# Nanobody mutations against a Magnetospirillum integrase DNA-binding domain-containing protein

The target was the integrase DNA-binding domain-containing protein of an unclassified Magnetospirillum.

Target sequence: MAKKSAHGEAFLTYFHAKRGVLMSCHEDGVTLYRTPFSNGWKLFARKKADWTIEDWKAAKRRSAEQQPWWAREIRTLPSRATLQRWLEDSMCEATCGADVEHDGYGPGGSPSWLLALHLI

Starting nanobody, numbered sequentially along the chain: QVQLVESGGGLAQAGGSLRLSCAASGRIDDDYLMAWFRQPPGKEREFVAAGLWSGGRAYYADSVKGRFTISRDNAKNTVYLQMNSLKPEDTAVYYCAAVDLSYDSPDGPLRYWGQGTQVTVSS

Here is the predicted structure of the unmutated complex.
């Protein structure tokens, strides 16, 4: 279950592939982000006052739907400890869970987590 | 703030060698991943090599494994890319990058780039 924040539960969580971050969108019009290196969720943006909450939520759902297919299944990030282990190892995981080389792709074309997070 | 300045590029013959340097100004510590990327003519920038500033295993793209070596000199705050057995396919602008693993941003990891140094390998 998604952890509650000061902004309540998220209605949408998605991985923003171009930015390499996980986004959390909340009913109060707040969008939060995190990376494996974050100390929790941080503020990304607030809904503009002249938008209705319904239109804003629809726009956020469209943003999630526009992500590459491999990013649409992502709801969590590797831990900082896991990422550090991969940076010290010869292999890591692709976003689909397969073992791959650091700049490699899984069987279905999912990038390594190092590529997806823009570390390499 | 970290600034990176690459040097050591130039013209080489196939089979030859070049050594690139990336001098960092500003604080580099054990929370940094240092990397080399390259952008061949008309192509997107691609990963070449990386290693943690703290040391340990280095990582290489398949196309350069066994030919290129990343290293560092802590005293000079400098990262190197030794390029041996050069091929015409290695022709590119080479970029040094530093990724601060202790810092985050909404645009992804905090990354500093150098301005690049041209490497041209003739047959």
């Amino acid at each position: 279950m998604a952890k509650k924040s000061a902004h309540g539960e998220a209605f949408l969580t998605y991985f923003h592939a171009k930015r390499g971050v996980l986004m959390s969108c909340h009913e109060d019009g707040v969008t939060l982000y995190r990376t494996p290196f974050s100390n929790g969720w941080k503020l990304f943006a607030r809904k503009k006052a002249d938008w209705t909450i319904e239109d804003w939520k629809a726009a956020k759902r469209r943003s999630a739907e526009q992500q590459p297919w491999w990013a649409r299944e992502i709801r969590t990030l590797p831990s900082r400890a896991t990422l550090q282990r991969w940076l010290e190892d010869s292999m890591c995981e692709a976003t689909c869970g397969a073992d791959v080389e650091h700049d490699g792709y899984g069987p279905g074309g999912s990038p390594s987590w190092l590529l997806a997070l823009h570390l390499i | 703030q970290v600034q990176l300045v690459e040097s050591g590029g130039g013209l080489a013959q196939a089979g030859g060698s070049l050594r690139l340097s990336c001098a960092a100004s500003g604080r580099i510590d054990d929370d940094y991943l240092m990397a080399w990327f390259r952008q061949p003519p008309g192509k997107e920038r691609e990963f070449v090599a990386a290693g943690l500033w703290s040391g340990g295993r280095a990582y290489y793209a398949d196309s350069v494994k066994g030919r290129f070596t990343i290293s560092r000199d802590n005293a000079k705050n400098t990262v190197y890319l030794q390029m041996n057995s050069l091929k015409p396919e290695d022709t590119a602008v080479y970029y040094c990058a530093a990724v601060d693993l202790s810092y985050d941003s909404p645009d992804g990891p905090l990354r500093y780039w150098g301005q690049g140094t041209q490497v041209t390998v003739s047959s």

All structures and binding outcomes described here were predicted by computer, and none was measured.

## R111Q

The mutation R111Q, in the binder's CDR3, made the modelled interface deteriorate sharply. Arg111 had donated a hydrogen bond to the backbone of target His118, whereas the mutant could not be placed reliably on the target. Glutamine is also a donor, but it is shorter and uncharged, and may have been unable to take over that bond.

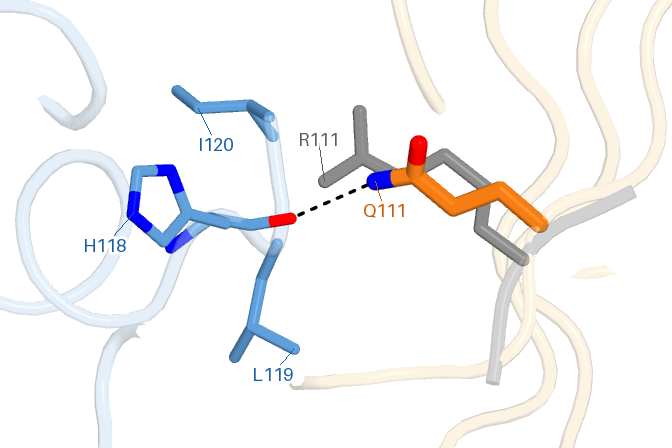
R111Q beside target His118, Leu119 and Ile120, with the old side chain in gray, the new one in orange and target residues in blue. In every panel, a dashed line is a polar contact in that particular model; the description keeps to bonds found in a majority of the models.

## D107N and P109V

With D107N and P109V together in CDR3, the modelled interface improved. Asn107 replaced the aspartate's salt bridge to target Arg19 with a hydrogen bond, while Val109 lay against target His118 and Leu119 as proline had. Binder Gly108 lost its backbone bond to Arg19, and binder Asp104 gained one to the backbone of target Ser38. The loop may have settled differently, though neither mutation could be credited alone. This mutant became the best design so far.

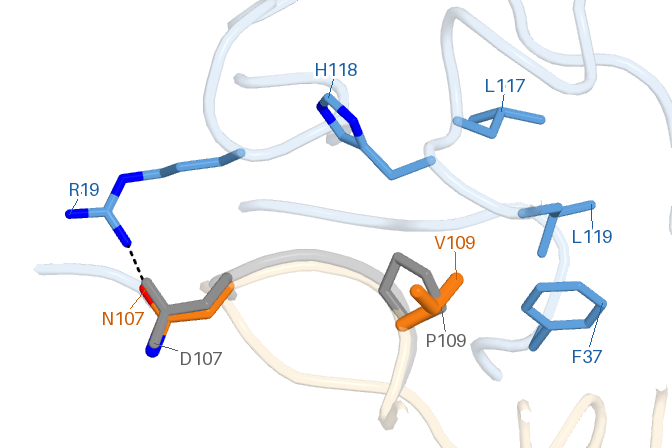
D107N and P109V near target Arg19, His118 and Leu119.

## Y59M

Adding Y59M in CDR2 improved the modelled interface, and the mutation was kept. In the preceding design, Tyr59 had rested on target His102 and Leu114. Methionine retained His102 and exchanged Leu114 for target Leu87, so a flexible nonpolar chain probably fitted this patch better than a rigid ring.

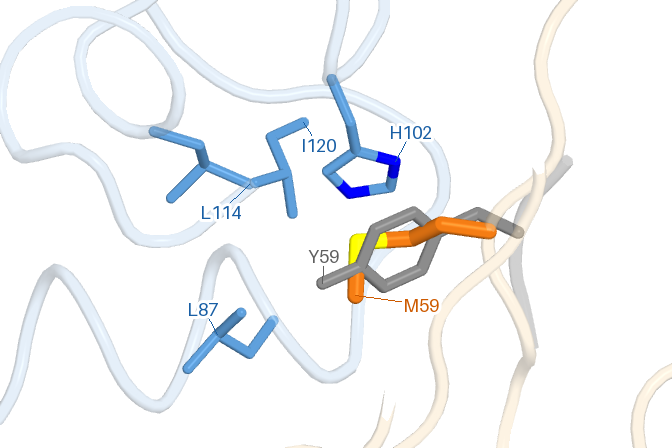
Y59M among target Leu87, His102 and Leu114.

## S102D and G108L

The CDR3 pair S102D and G108L brought a severe deterioration of the modelled interface. Binder Ser102 had only grazed target Arg80, and Gly108 had brushed target Arg19, Val21 and Thr35. The mutant yielded no dependable binding arrangement. Leucine may have crowded a turn that needed glycine, but the new charge could also have been responsible. Both mutations were dropped.

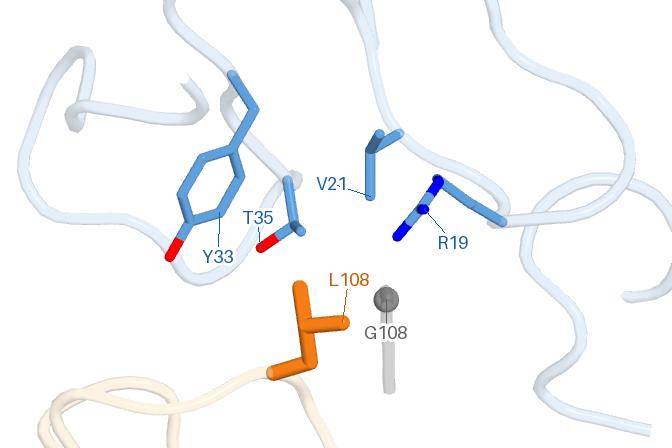
G108L laid onto the earlier design's pose, near target Arg19, Val21, Tyr33 and Thr35.

## R57S

The modelled interface deteriorated with R57S in CDR2, so arginine stayed. Its long side chain had lain against target Ser90. Serine instead hydrogen-bonded to the backbone of target Glu88, while binder Asp104 lost a bond to target Ser38. The new bond apparently did not repay these losses.

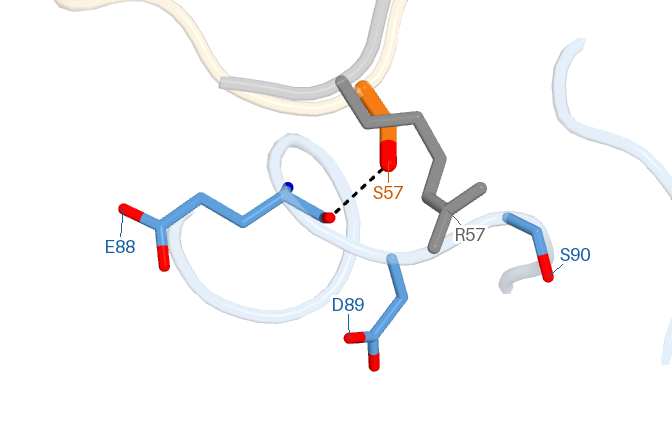
R57S beside target Glu88, Asp89 and Ser90.

## D104T

D104T, in CDR3, left the modelled interface essentially unchanged and was not adopted. Asp104 had sat against target Thr35 and Ser38, with a hydrogen bond to Ser38 and a salt bridge to target Lys42. Threonine gave up both polar links but kept the packing and extended it to target Phe37. In this design, a close fit seemed able to compensate for the missing charge.

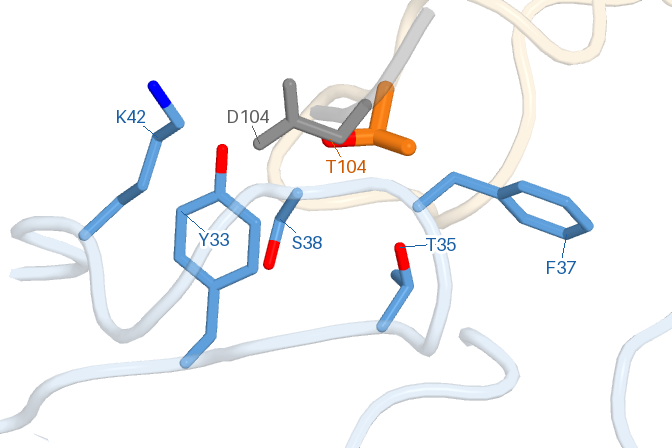
D104T with target Thr35, Phe37, Ser38 and Lys42.

## S105N and V109N

When S105N and V109N were combined in CDR3, the modelled interface deteriorated greatly, and the mutant was set aside. Like serine, Asn105 merely skimmed target Val21, Tyr33 and Thr35. Val109 had nestled against target Phe37 and Leu119, but asparagine made only faint contact there. Binder Leu101 also lost its backbone bond to target Arg80, and Asp104 loosened from target Thr35 and Ser38. A polar amide on a hydrophobic patch was a plausible cause, although it was not tested alone.

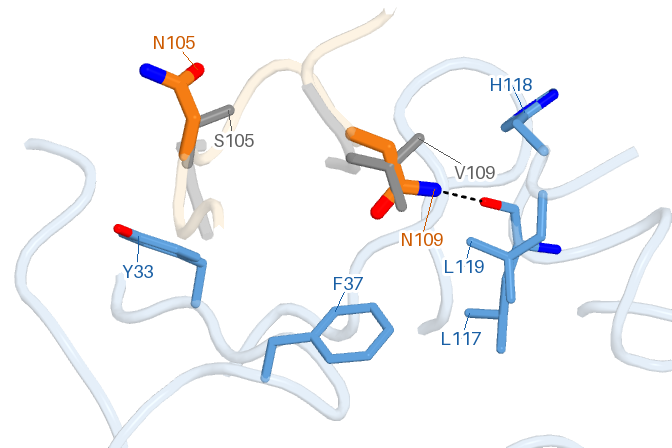
S105N and V109N near target Tyr33, Phe37, Leu117 and Leu119.

## L52V

Shortening a CDR2 side chain with L52V caused the modelled interface to deteriorate. Leucine had spanned target Leu87 and Glu88, whereas valine reached only Leu87. Binder Arg57 picked up contacts with Asp89 and the Glu88 backbone of the target, but these apparently could not replace the leucine's reach. Leu52 was retained.

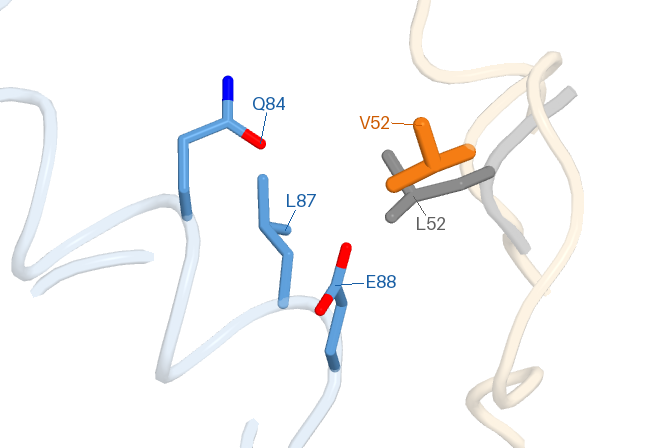
L52V against target Gln84, Leu87 and Glu88.

## R111L

R111L, in CDR3, produced a large deterioration in the modelled interface and was discarded. Arginine had both lain against target His118 and bonded to its backbone, while leucine, whose side chain has no donor, scarcely met it. Distant contacts also disappeared, including that of binder Phe47 with target Asp103. Together with the glutamine result, this suggested a need for a long, positively charged donor.

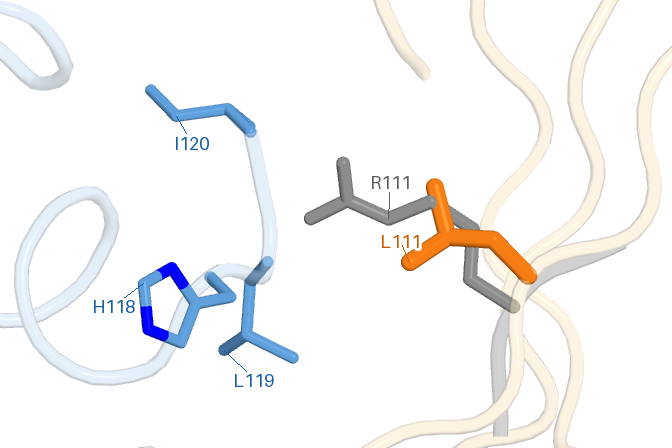
R111L next to target His118, Leu119 and Ile120.

## L33I and M34F

The modelled interface deteriorated when CDR1 received L33I and M34F, and neither was carried forward. Binder Leu33 had bridged target Leu87 and Leu119, but isoleucine, which branches closer to the backbone, kept only Leu87. Neither residue at position 34 touched the target consistently. The lost packing offered one explanation, though phenylalanine could have disturbed the nanobody's own core.

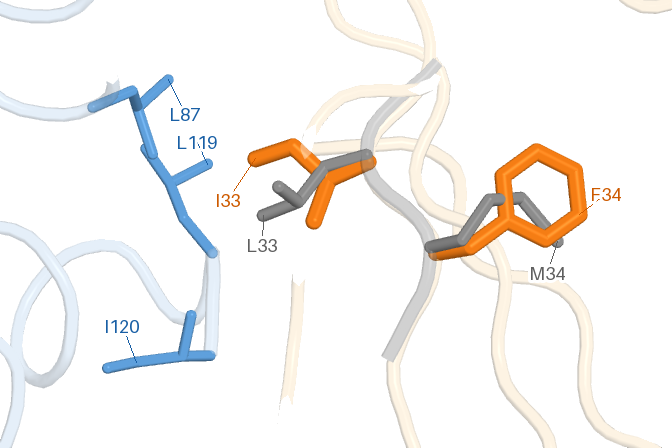
L33I and M34F, with target Leu87, Leu119 and Ile120.

## N107W

N107W, in CDR3, improved the modelled interface and gave the new best design so far. Asparagine had hydrogen-bonded to target Arg19, whereas tryptophan settled against target Phe44. Binder Asp104 gained packing and a hydrogen bond with target Tyr33 while giving up some contact with Thr35 and Ser38, and binder Pro106 lost its backbone bond to Arg19. Covering an aromatic surface appeared to be worth more than the polar links to that arginine.

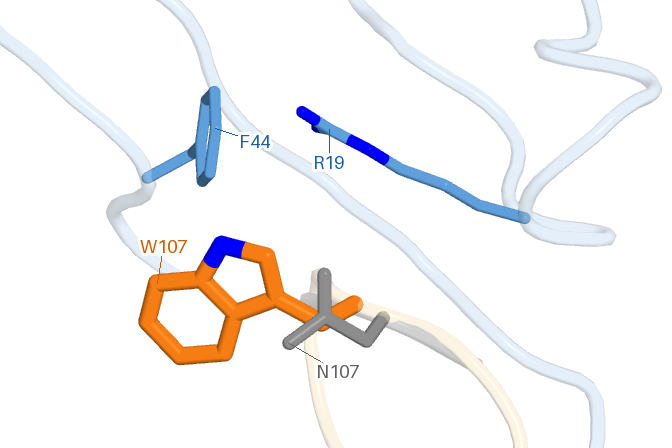
N107W with target Arg19 and Phe44.

## D104Y

The CDR3 mutation D104Y made the modelled interface deteriorate drastically, and aspartate was kept. In the best design so far, Asp104 was surrounded by target Tyr33, Phe37, Ser38 and Lys42, with hydrogen bonds to Tyr33, Thr35 and the Ser38 backbone and a salt bridge to Lys42. No trustworthy complex emerged with tyrosine. Since threonine had been tolerated in an earlier design, bulk was a likelier problem than lost charge alone.

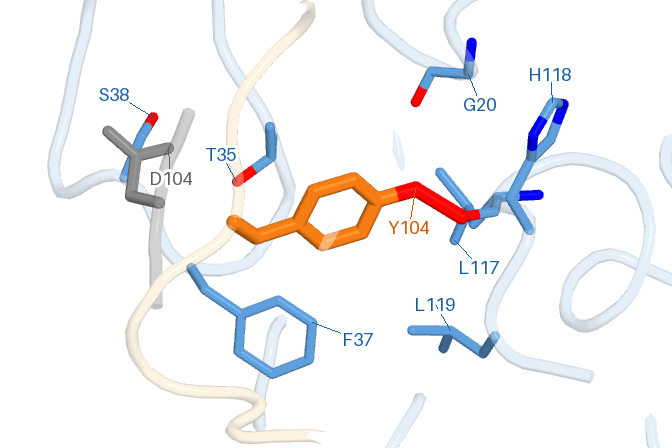
D104Y with target Thr35, Phe37, Ser38 and His118.

## Y103L and S105F

A steep deterioration of the modelled interface followed Y103L and S105F in CDR3, and both were abandoned. Binder Tyr103 had made only glancing contact with target Phe37, as had Ser105 with target Val21, Tyr33 and Thr35. The mutant's placement was uncertain, and these light contacts did not explain why. Crowding by phenylalanine or a change in loop shape was possible.

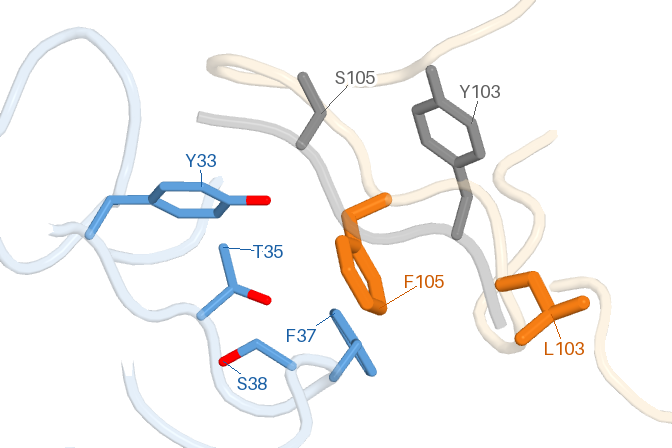
Y103L and S105F laid onto the earlier design's pose, near target Tyr33, Thr35, Phe37 and Ser38.

## P106A

With P106A in CDR3, the modelled interface deteriorated, so proline remained. Alanine still touched target Tyr33 and Phe44, as proline had, and added a backbone hydrogen bond to target Arg19. However, the neighbouring binder Trp107 came away from Phe44. The rigid proline ring probably helped to hold the tryptophan in position.

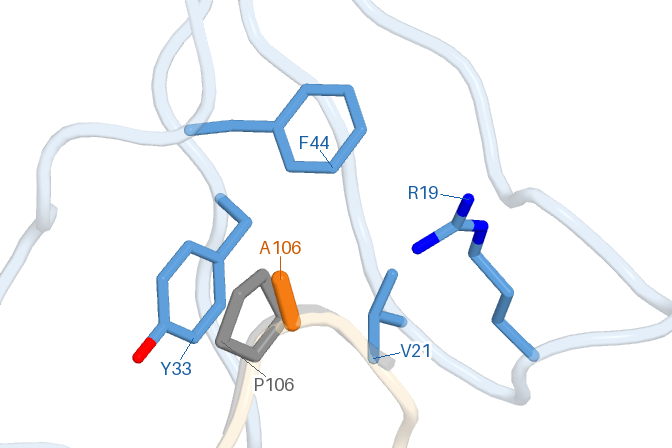
P106A among target Arg19, Tyr33 and Phe44.

## V109F

Enlarging a CDR3 side chain through V109F led the modelled interface to deteriorate, and valine was kept. Val109 had rested on target His118 in this design, while phenylalanine extended to target Pro36, Phe37, Leu83 and Leu119. Binder Asp104 was drawn away from target Tyr33 and Phe37 towards Thr35 and Ser38, and Pro106 regained its bond to target Arg19. The ring seemed to win its contacts by displacing the rest of the loop.

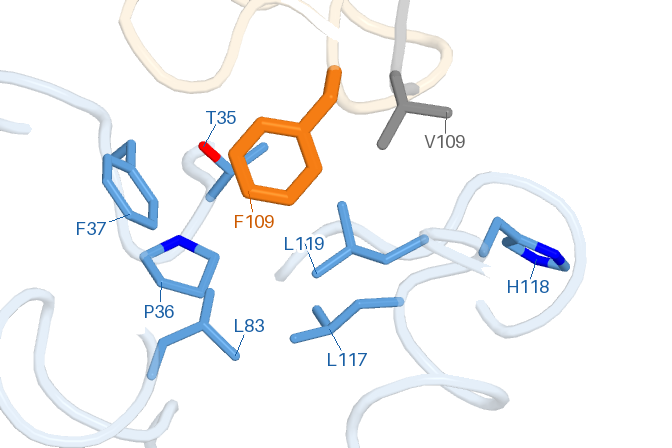
V109F with target Pro36, Phe37, Leu83, His118 and Leu119.

## L101W

The modelled interface deteriorated with L101W in CDR3, which was not retained. Tryptophan preserved the leucine's contact with target Phe37 and its backbone bond to target Arg80, and also reached target Leu83, Leu87, Leu114 and Leu119. Yet binder Leu33 lost Leu119, binder Leu52 lost target Glu88, and Asp104 traded its bond to target Tyr33 for one to Ser38. The larger residue probably competed with neighbours that already fitted well.

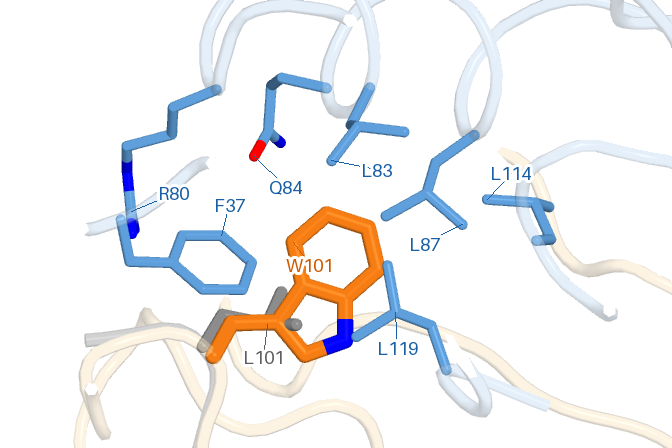
L101W among target Phe37, Arg80, Leu83, Leu87, Leu114 and Leu119.

## V99W

V99W, near the start of CDR3, caused a major deterioration of the modelled interface and was rejected. Valine had been only marginally in contact with target Leu119, and the mutant had no convincing position on the target. There may have been too little room for tryptophan at the base of the loop.

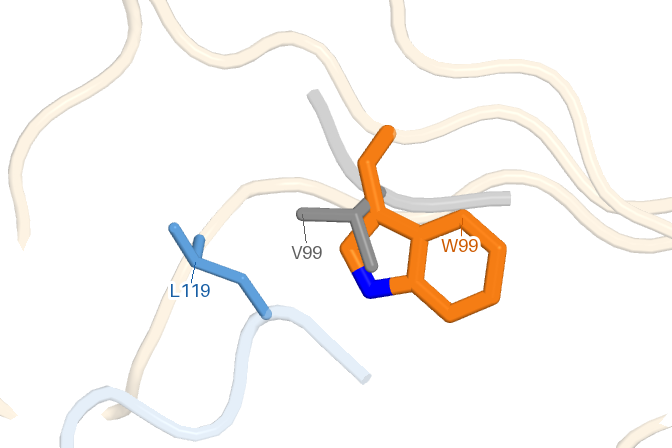
V99W beside target Leu119.

## P106F

With P106F in CDR3, the modelled interface deteriorated strongly, and proline again stayed. Phenylalanine kept the contacts with target Tyr33 and Phe44, added target Arg19, Val21 and Met23, and formed a backbone bond to Tyr33. Binder Arg57 gained a bond to target Ser90, but Asp104 lost its hold on Tyr33 and binder Phe47 left target Asp103. As both a smaller and a larger replacement had fared worse, proline's shape and rigidity seemed to matter more than contact area.

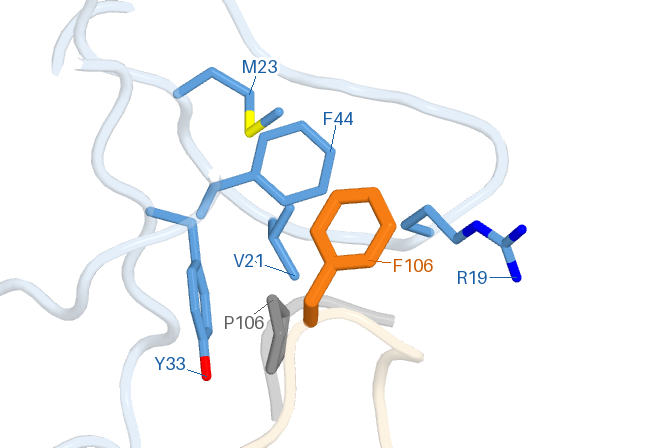
P106F with target Arg19, Val21, Met23, Tyr33 and Phe44.

## What the target wanted from a binder

The best design overall carried Y59M, D107W (by way of asparagine) and P109V. Its modelled interface was greatly improved over the starting one and was predicted with confidence.

Final nanobody: QVQLVESGGGLAQAGGSLRLSCAASGRIDDDYLMAWFRQPPGKEREFVAAGLWSGGRAMYADSVKGRFTISRDNAKNTVYLQMNSLKPEDTAVYYCAAVDLSYDSPWGVLRYWGQGTQVTVSS

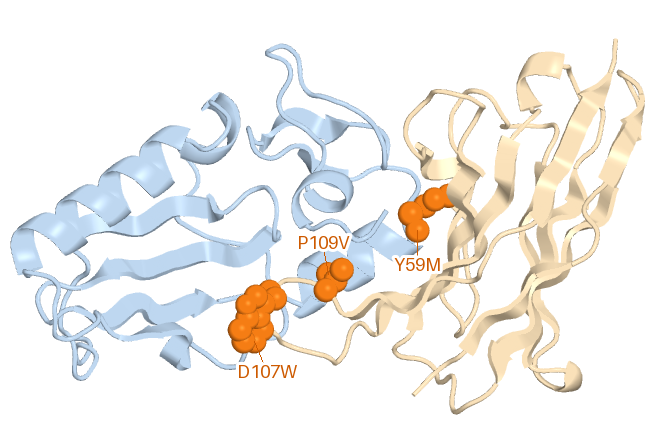
The final complex, with the target in pale blue, the binder in pale orange and the side chains that differ from the start as orange spheres.

The predictions favored medium-sized nonpolar side chains around target Leu87, Leu119 and Phe37, supplied by binder Leu33, Leu52, Met59 and Leu101. Valine served at position 109, beside target His118. Target Tyr33 and Phe44 were best met by the binder's rigid Pro106, followed by Trp107 on Phe44.

Among polar residues, the predictions most clearly favored binder Arg111 for its reach to the backbone of target His118, and they preferred arginine to serine at position 57. Position 104 called for a small polar side chain near target Thr35, Ser38 and Lys42. Binder Phe37 and Phe47 on target Ile120, and salt bridges from binder Asp31 to target Arg80 and binder Lys65 to target Glu101, also contributed contacts but were never varied.

The predictions argued against shortening residues 52 and 57, replacing Pro106 or Arg111, and placing large aromatic rings at 99, 101, 104 or 109. Changes at 102, 103, 105 and 108 also called for caution, although they were tried only in pairs. Added bulk paid off at position 107, on target Phe44, but elsewhere it tended to cost the contacts of neighbouring residues.